# Shaping a nanobody against a thioesterase surface

A phenylalanine juts from a strand of the target, a bacterial thioesterase domain-containing protein, and the starting nanobody gathers its framework and CDR2 around that ring. Nothing here has been tested at the bench: all structures and effects on binding are computed.

Target sequence: MQTSENTNFQLPDLKNSMGENLGIEFQSIQSGLVEATMPVDHRTCQPFGILNGGASLALAEIMAGHGSVPLCGPDQMPCGIQVSASHVSMMPVGTFVKATARLIQRGATLHVWNVDITSPSGKLISTARVVNLIVKKRQ

Starting nanobody: EVKLVESGGGLVQPGGSLRLSCAASGSTSGIQSRGWYRQTPGKQRDLVADITVSGKKYYGDSVKGRFTISRDNTKNTVYLQMNSLKPEDTAVYYCYGVDDDDIIYWGQGTQVTVSS

Folding the sequences together gives this model.
Amino acid sequence: MQTSENTNFQLPDLKNSMGENLGIEFQSIQSGLVEATMPVDHRTCQPFGILNGGASLALAEIMAGHGSVPLCGPDQMPCGIQVSASHVSMMPVGTFVKATARLIQRGATLHVWNVDITSPSGKLISTARVVNLIVKKRQ
Amino acid sequence: EVKLVESGGGLVQPGGSLRLSCAASGSTSGIQSRGWYRQTPGKQRDLVADITVSGKKYYGDSVKGRFTISRDNTKNTVYLQMNSLKPEDTAVYYCYGVDDDDIIYWGQGTQVTVSS
Repeated sequence: MQTSENTNFQLPDLKNSMGENLGIEFQSIQSGLVEATMPVDHRTCQPFGILNGGASLALAEIMAGHGSVPLCGPDQMPCGIQVSASHVSMMPVGTFVKATARLIQRGATLHVWNVDITSPSGKLISTARVVNLIVKKRQ
Repeated sequence: EVKLVESGGGLVQPGGSLRLSCAASGSTSGIQSRGWYRQTPGKQRDLVADITVSGKKYYGDSVKGRFTISRDNTKNTVYLQMNSLKPEDTAVYYCYGVDDDDIIYWGQGTQVTVSS
């Protein structure tokens, strides 16, 4: 609650990206903690009016990728190598989901993130694991 | 049942401020989050702001830094303080509440017009 780790990093501009197409909006990026929302509407739902699990996977991977960026050195970048999820509840169209990505392991070559996606009431919709490989940037 | 009544809309010049209120009545004990959507003609409703029972706040990108959501639990009322208003903020603003079954309750809407 009263941690000195509350430094907020600059939020990404998602223009011309999948994040924009899905309506993803970052709320905060801090060291090891990312918060975002995603609408549940025609951009993200399956034809039956329920949030598409694939959209939830995209949300998790995008959040974890942007969460790893400020944790990398200036000559490094994260590269997503795995995402997996359990979609444990349906989310009908009409509002949005809230998502929290928490860094659970910061290694020299791997960042492991857990991403929980919840309904507005706080019910778990999906829980995901994302692994980013930390690589050197090309010159 | 839950009833939501918005107030505080109106006409304002660019750069101005407005404060919207959303009073809730009825069976409100199960409400888990409350907030505001807005709808511009010809567009879908967009999230403006959300506040949970724990006080966690969420904002749409276009309003972050300019709008503040707050609540007064003793009056069962949620407020939206809208500062530095722009013509692009012109919309009908709908308050909402979401119960613990994710049932959504909508207010009737209040018009906000930002024009010089």

Numbering is sequential along each chain, with no antibody scheme applied. The ring is target Phe96, with target Thr95 and Lys98 nearby. Each round mutates the reference, meaning the best design so far, and is compared with it.

## Round 1: Tyr96→Phe

Tyr96→Phe leaves predicted binding about the same. This CDR3 residue only grazes target Phe96 as tyrosine and packs against it as phenylalanine. Binder Asp46 also gains a salt bridge to target Arg43. The hydroxyl seems dispensable, but the extra contacts bring no clear benefit, so the reference stays.

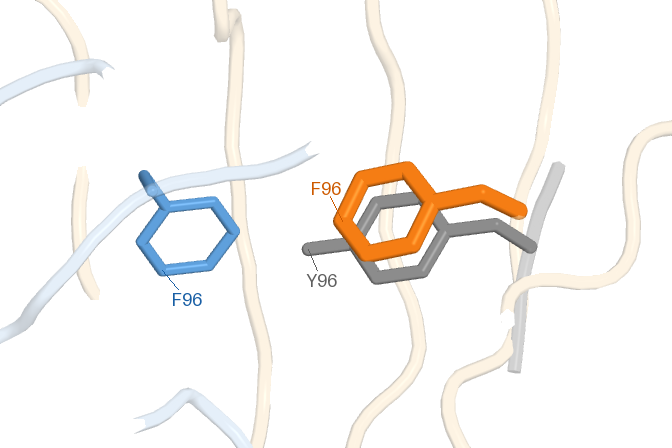
Tyr96→Phe beside target Phe96, with the old side chain gray, the new one orange and the target blue. In every panel, a dashed line is a polar contact in that particular model; the discussion ignores those that don't recur across predictions.

## Round 2: Asp50→Asn

With Asp50→Asn, predicted binding is much weaker. In CDR2, Asp50 rests against target Phe96 and forms a salt bridge with target Lys98. Asparagine has nearly the same shape but no charge, and the variant cannot be placed confidently on the target. That points to the charge pair as an anchor.

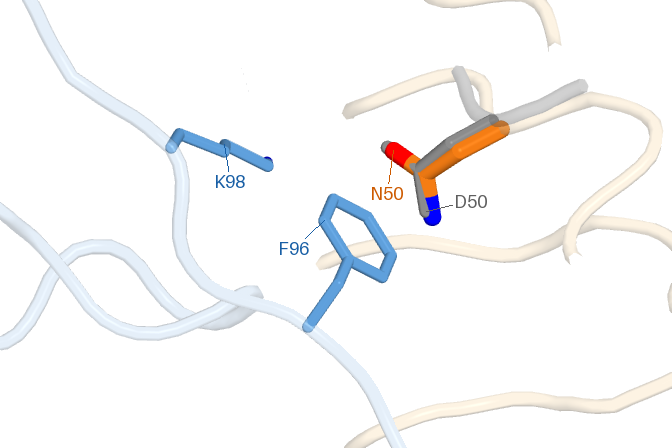
Asp50→Asn with target Phe96 and Lys98.

## Round 3: Ile104→Val

The predicted effect of Ile104→Val is positive. The CDR3 isoleucine lies against target Gly94 and Thr95, while valine, one carbon smaller, packs only on Thr95. A compact nonpolar group may sit more comfortably this close to the strand. Val104 joins the reference.

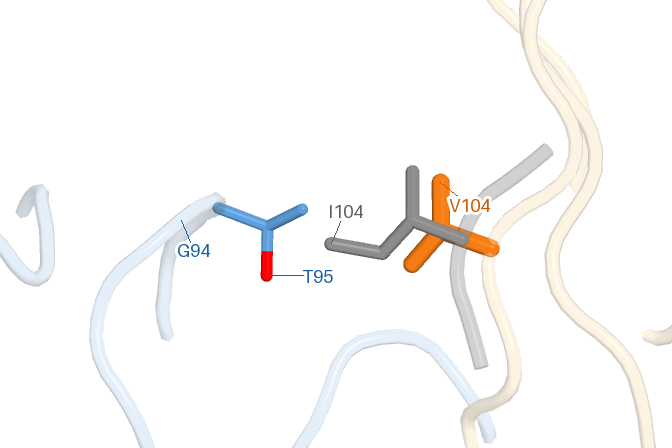
Ile104→Val with target Gly94 and Thr95.

## Round 4: Val104→Asn

Val104→Asn weakens predicted binding. Valine's packing on target Thr95 gives way to glancing contact with Gly94 and Thr95. Binder Trp106 now leans on Thr95, without making up the loss. A polar amide is probably a poor substitute for valine's methyl groups, and valine stays.

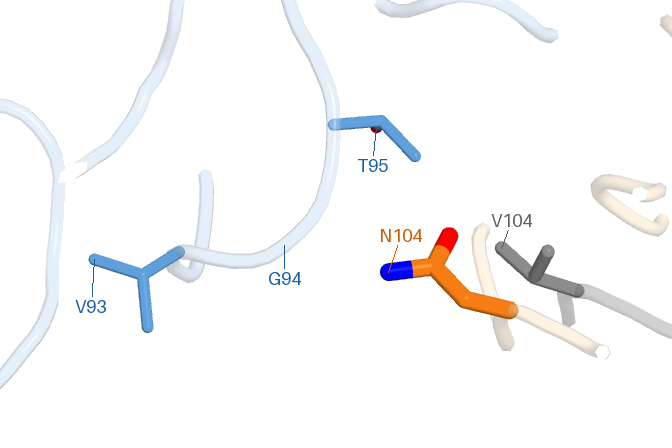
Val104→Asn with target Val93, Gly94 and Thr95.

## Round 5: Arg34→Met

Predicted binding is stronger with Arg34→Met. Neither side chain at this CDR1 position holds a steady contact with the target, so the contacts do not explain the gain. Removing a positive charge might ease the approach to target Lys98, but that is conjecture. Met34 is carried forward.

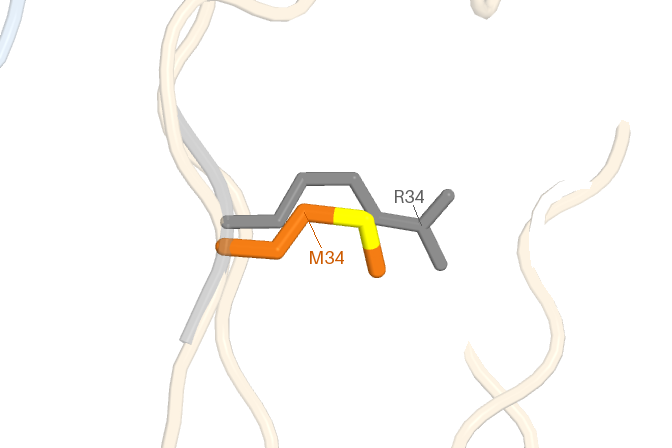
Arg34→Met, with no target residue close enough to draw.

## Round 6: Ser33→Phe

Ser33→Phe has a strongly negative predicted effect. The small CDR1 serine just brushes target Lys98 and Pro120, and with phenylalanine no reliable binding arrangement emerges. The likely problem is space: a residue can contribute little contact and still need to be small.

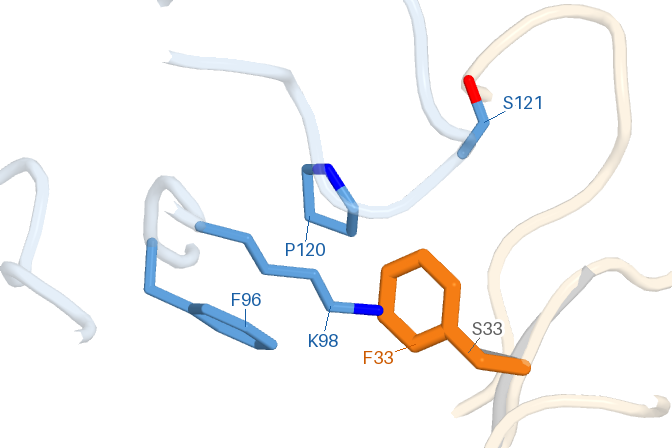
Ser33→Phe laid onto the earlier design's pose, with target Phe96, Lys98, Pro120 and Ser121.

## Round 7: Ser29→Phe

For Ser29→Phe, the predicted effect is neutral. This CDR1 position has no lasting contact with the target before or after. The ring presumably has room here but nothing on the target to pack against. The reference is unchanged.

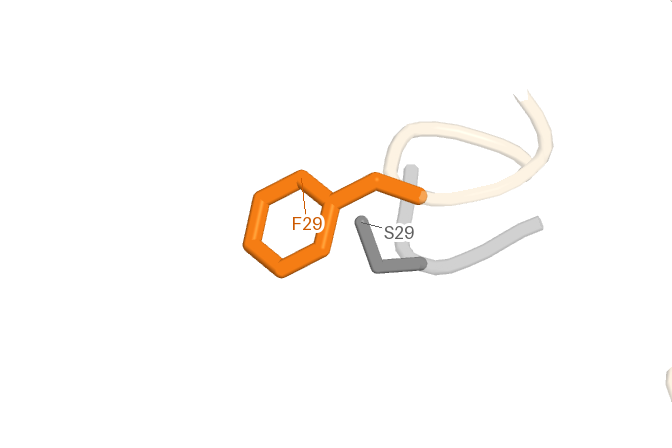
Ser29→Phe, with no target residue in drawing range.

## Round 8: Ile103→Asp

Ile103→Asp makes little difference to predicted binding. Although it neighbours Val104 in CDR3, neither residue at 103 engages the target consistently, which may be why a switch from nonpolar to charged is tolerated. It is not adopted in this round.

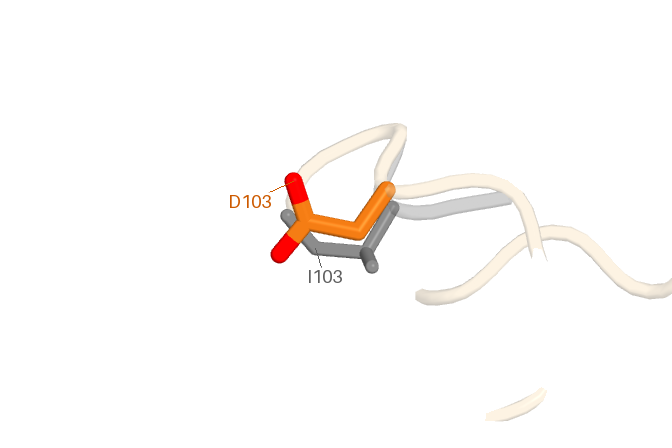
Ile103→Asp, with no target residue near enough to show.

## Round 9: Tyr59→His

Predicted binding holds level with Tyr59→His. This CDR2 residue hydrogen-bonds to target Gln27 through its own backbone, and histidine does the same. A main-chain bond can survive a change of side chain, which fits the outcome. Tyr59 remains.

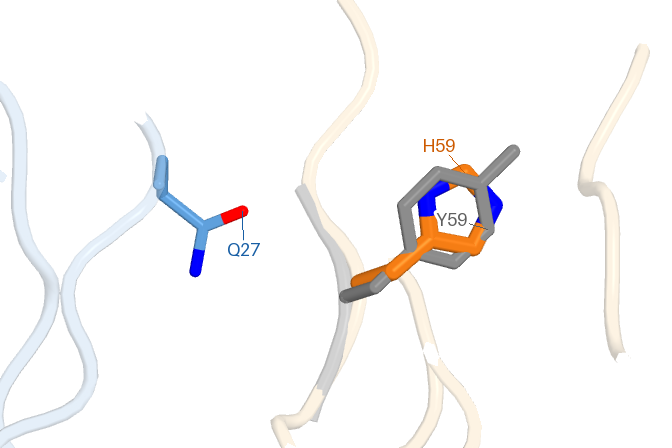
Tyr59→His with target Gln27.

## Round 10: Tyr59→Phe + Asp99→Ala + Asp100→Leu + Val104→Leu

Together, Tyr59→Phe + Asp99→Ala + Asp100→Leu + Val104→Leu give weaker predicted binding. Phe59 keeps the backbone bond to target Gln27. In CDR3, Ala99 still skims target Ser121, Leu100 loses the aspartate's light touch on it, and Leu104 still packs on target Thr95. Binder Val98 gains packing on Ser121.

Extra bulk at 104 or the loss of acidic residues could be responsible, but no mutation is isolated. The set is dropped.

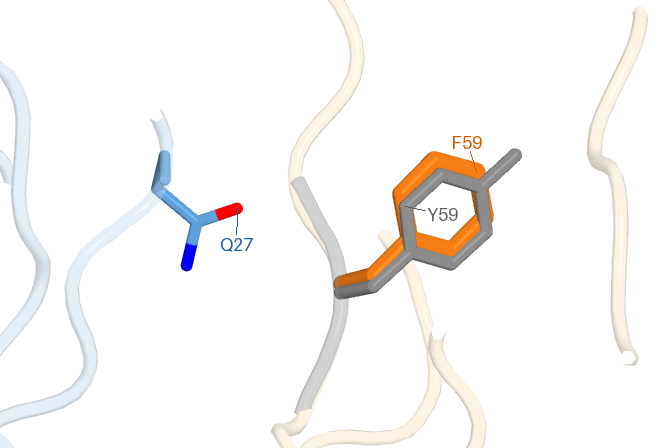
Tyr59→Phe with target Gln27.

## Round 11: Ser29→Phe + Tyr58→Trp + Asp99→Asn + Ile103→Asp

The combination Ser29→Phe + Tyr58→Trp + Asp99→Asn + Ile103→Asp strengthens predicted binding. In CDR2, Tyr58 lies across target Gln27, Thr37 and Lys98, and the broader tryptophan also reaches Glu35. Asn99 grazes target Ser121 as the aspartate does, while Phe29 and Asp103 make no steady contact.

The mutations at 29 and 103 are neutral alone, and a wide ring suits the stems of long polar side chains, so Trp58 is a plausible contributor. It is never tried separately, however, and the credit belongs to the set. All four enter the reference.

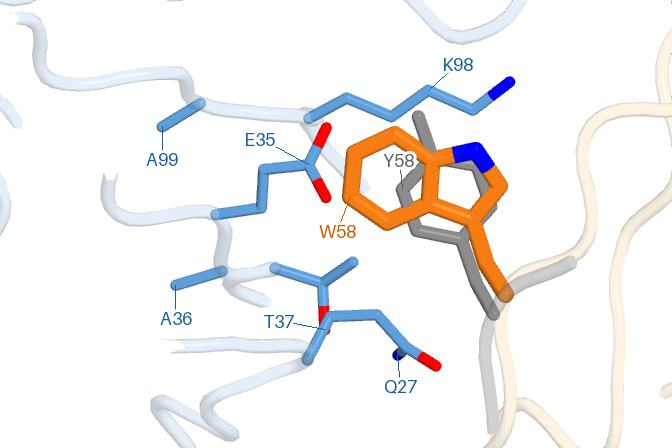
Tyr58→Trp with target Gln27, Glu35, Ala36, Thr37, Lys98 and Ala99.

## Round 12: Ser33→Phe

On the updated reference, Ser33→Phe makes predicted binding far weaker. Serine's slight contact with target Lys98 and Pro120 again gives way to a complex with no dependable pose. The repeat supports the idea that this spot is too tight for a ring.

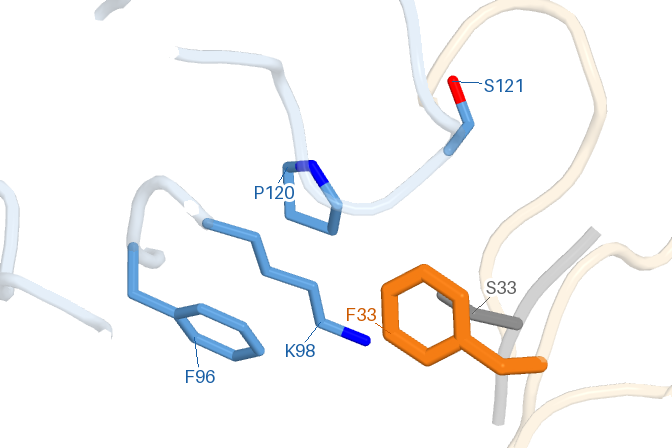
Ser33→Phe with target Phe96, Lys98, Pro120 and Ser121.

## Round 13: Tyr96→Glu

The predicted effect of Tyr96→Glu is sharply negative. The binder's tyrosine lightly touches target Phe96, whereas glutamate hydrogen-bonds to target Thr95. Since phenylalanine is tolerated here, the likely cost is replacing an aromatic ring with a charge beside a nonpolar patch. A new hydrogen bond need not repay that, and Tyr96 stays.

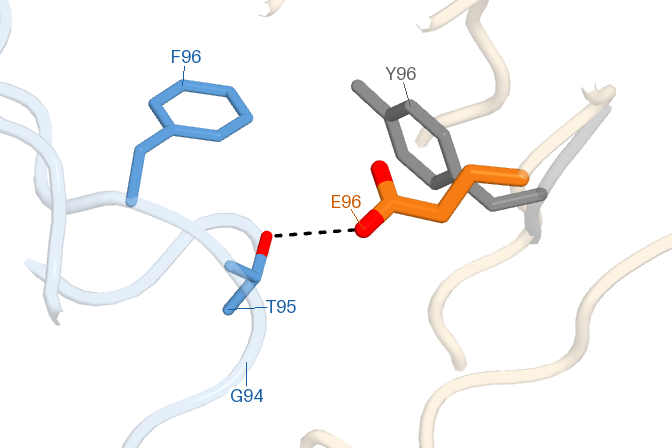
Tyr96→Glu with target Gly94, Thr95 and Phe96.

## Round 14: Asp50→Tyr

Asp50→Tyr leaves predicted binding much weaker. The aspartate packs on target Phe96 and pairs with Lys98, but the tyrosine variant finds no convincing placement. A ring might look like a natural partner for Phe96, yet it removes the charge and probably crowds the site too.

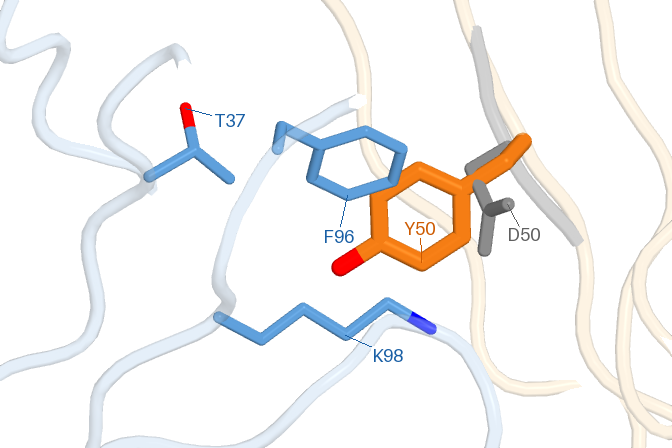
Asp50→Tyr laid onto the earlier design's pose, with target Thr37, Phe96 and Lys98.

## Round 15: Gln32→Asn + Tyr59→Asn + Asp101→Ala + Val104→Thr

Predicted binding is far weaker with Gln32→Asn + Tyr59→Asn + Asp101→Ala + Val104→Thr. In CDR1, Asn32 still packs on target Ser121, and Asn59 keeps the backbone bond to target Gln27. Asp101, paired with target Lys123 in the starting design, has no steady contact in this reference, and neither does alanine.

The visible change is that Thr104 only brushes target Thr95, where valine packs. This echoes the polar substitution in round 4, but hardly explains so large a drop, and the blame cannot be assigned to one mutation. None is kept.

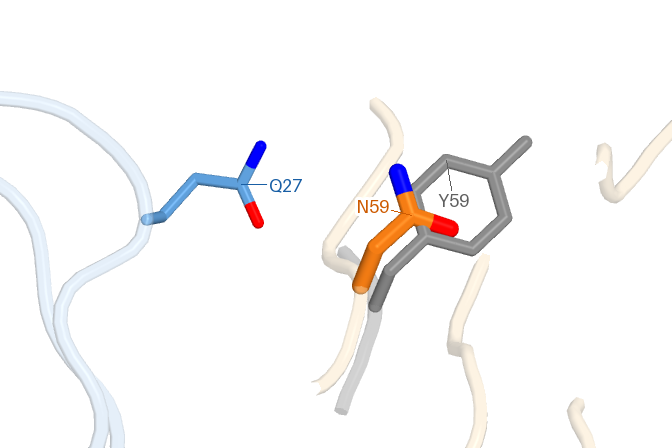
Tyr59→Asn with target Gln27.

## Round 16: Asp50→Asn

Applied to the current reference, Asp50→Asn has a large negative predicted effect. This time asparagine is modelled in place, packing on target Phe96 and hydrogen-bonding to Lys98 instead of forming a salt bridge. With shape and packing preserved, the lost negative charge is the likeliest cause.

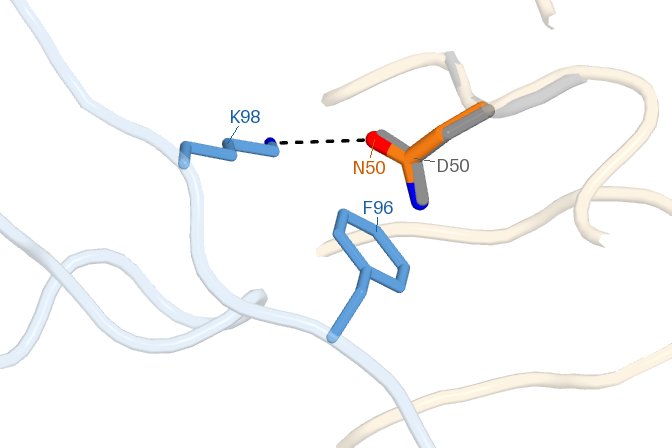
Asp50→Asn next to target Phe96 and Lys98.

## The best design and what the target wants

The best design is the reference from round 11, carrying Ser29→Phe + Arg34→Met + Tyr58→Trp + Asp99→Asn + Ile103→Asp + Ile104→Val. Its predicted binding is much stronger than the starting nanobody's, though confidence in the modelled interface is only moderate.

Final nanobody: EVKLVESGGGLVQPGGSLRLSCAASGSTFGIQSMGWYRQTPGKQRDLVADITVSGKKWYGDSVKGRFTISRDNTKNTVYLQMNSLKPEDTAVYYCYGVNDDDDVYWGQGTQVTVSS

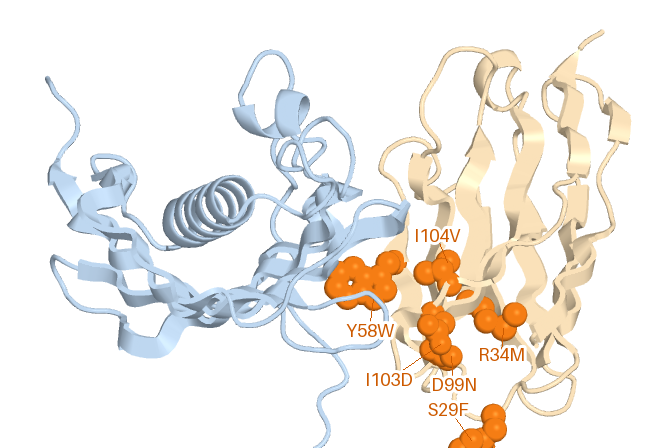
The final complex, with the target pale blue, the binder pale orange and the side chains that differ from the start as orange spheres.

At the centre, the predictions favor covering target Phe96 with binder Tyr37 and Leu47, keeping an aromatic residue at binder 96, and pairing target Lys98 with Asp50. Target Thr95 appears best served by a compact nonpolar residue at binder 104, preferably valine. Trp58 spreads over the neighbouring strands and Met34 helps without steady contact, though the tryptophan's benefit is seen only in combination.

The rim is largely polar. Binder Lys56 pairs with target Glu35, Gln44 bonds to target His42, and the backbone of binder 59 bonds to target Gln27. Along the target's loop, binder Asp102 bonds to Ser119 and Ser121, while Val98 packs on Pro120. Apart from 59, these binder positions are never mutated, so their importance is untested.

The predictions argue against removing the charge at binder 50, putting a bulky ring at 33, placing an acid at 96, or making 104 polar.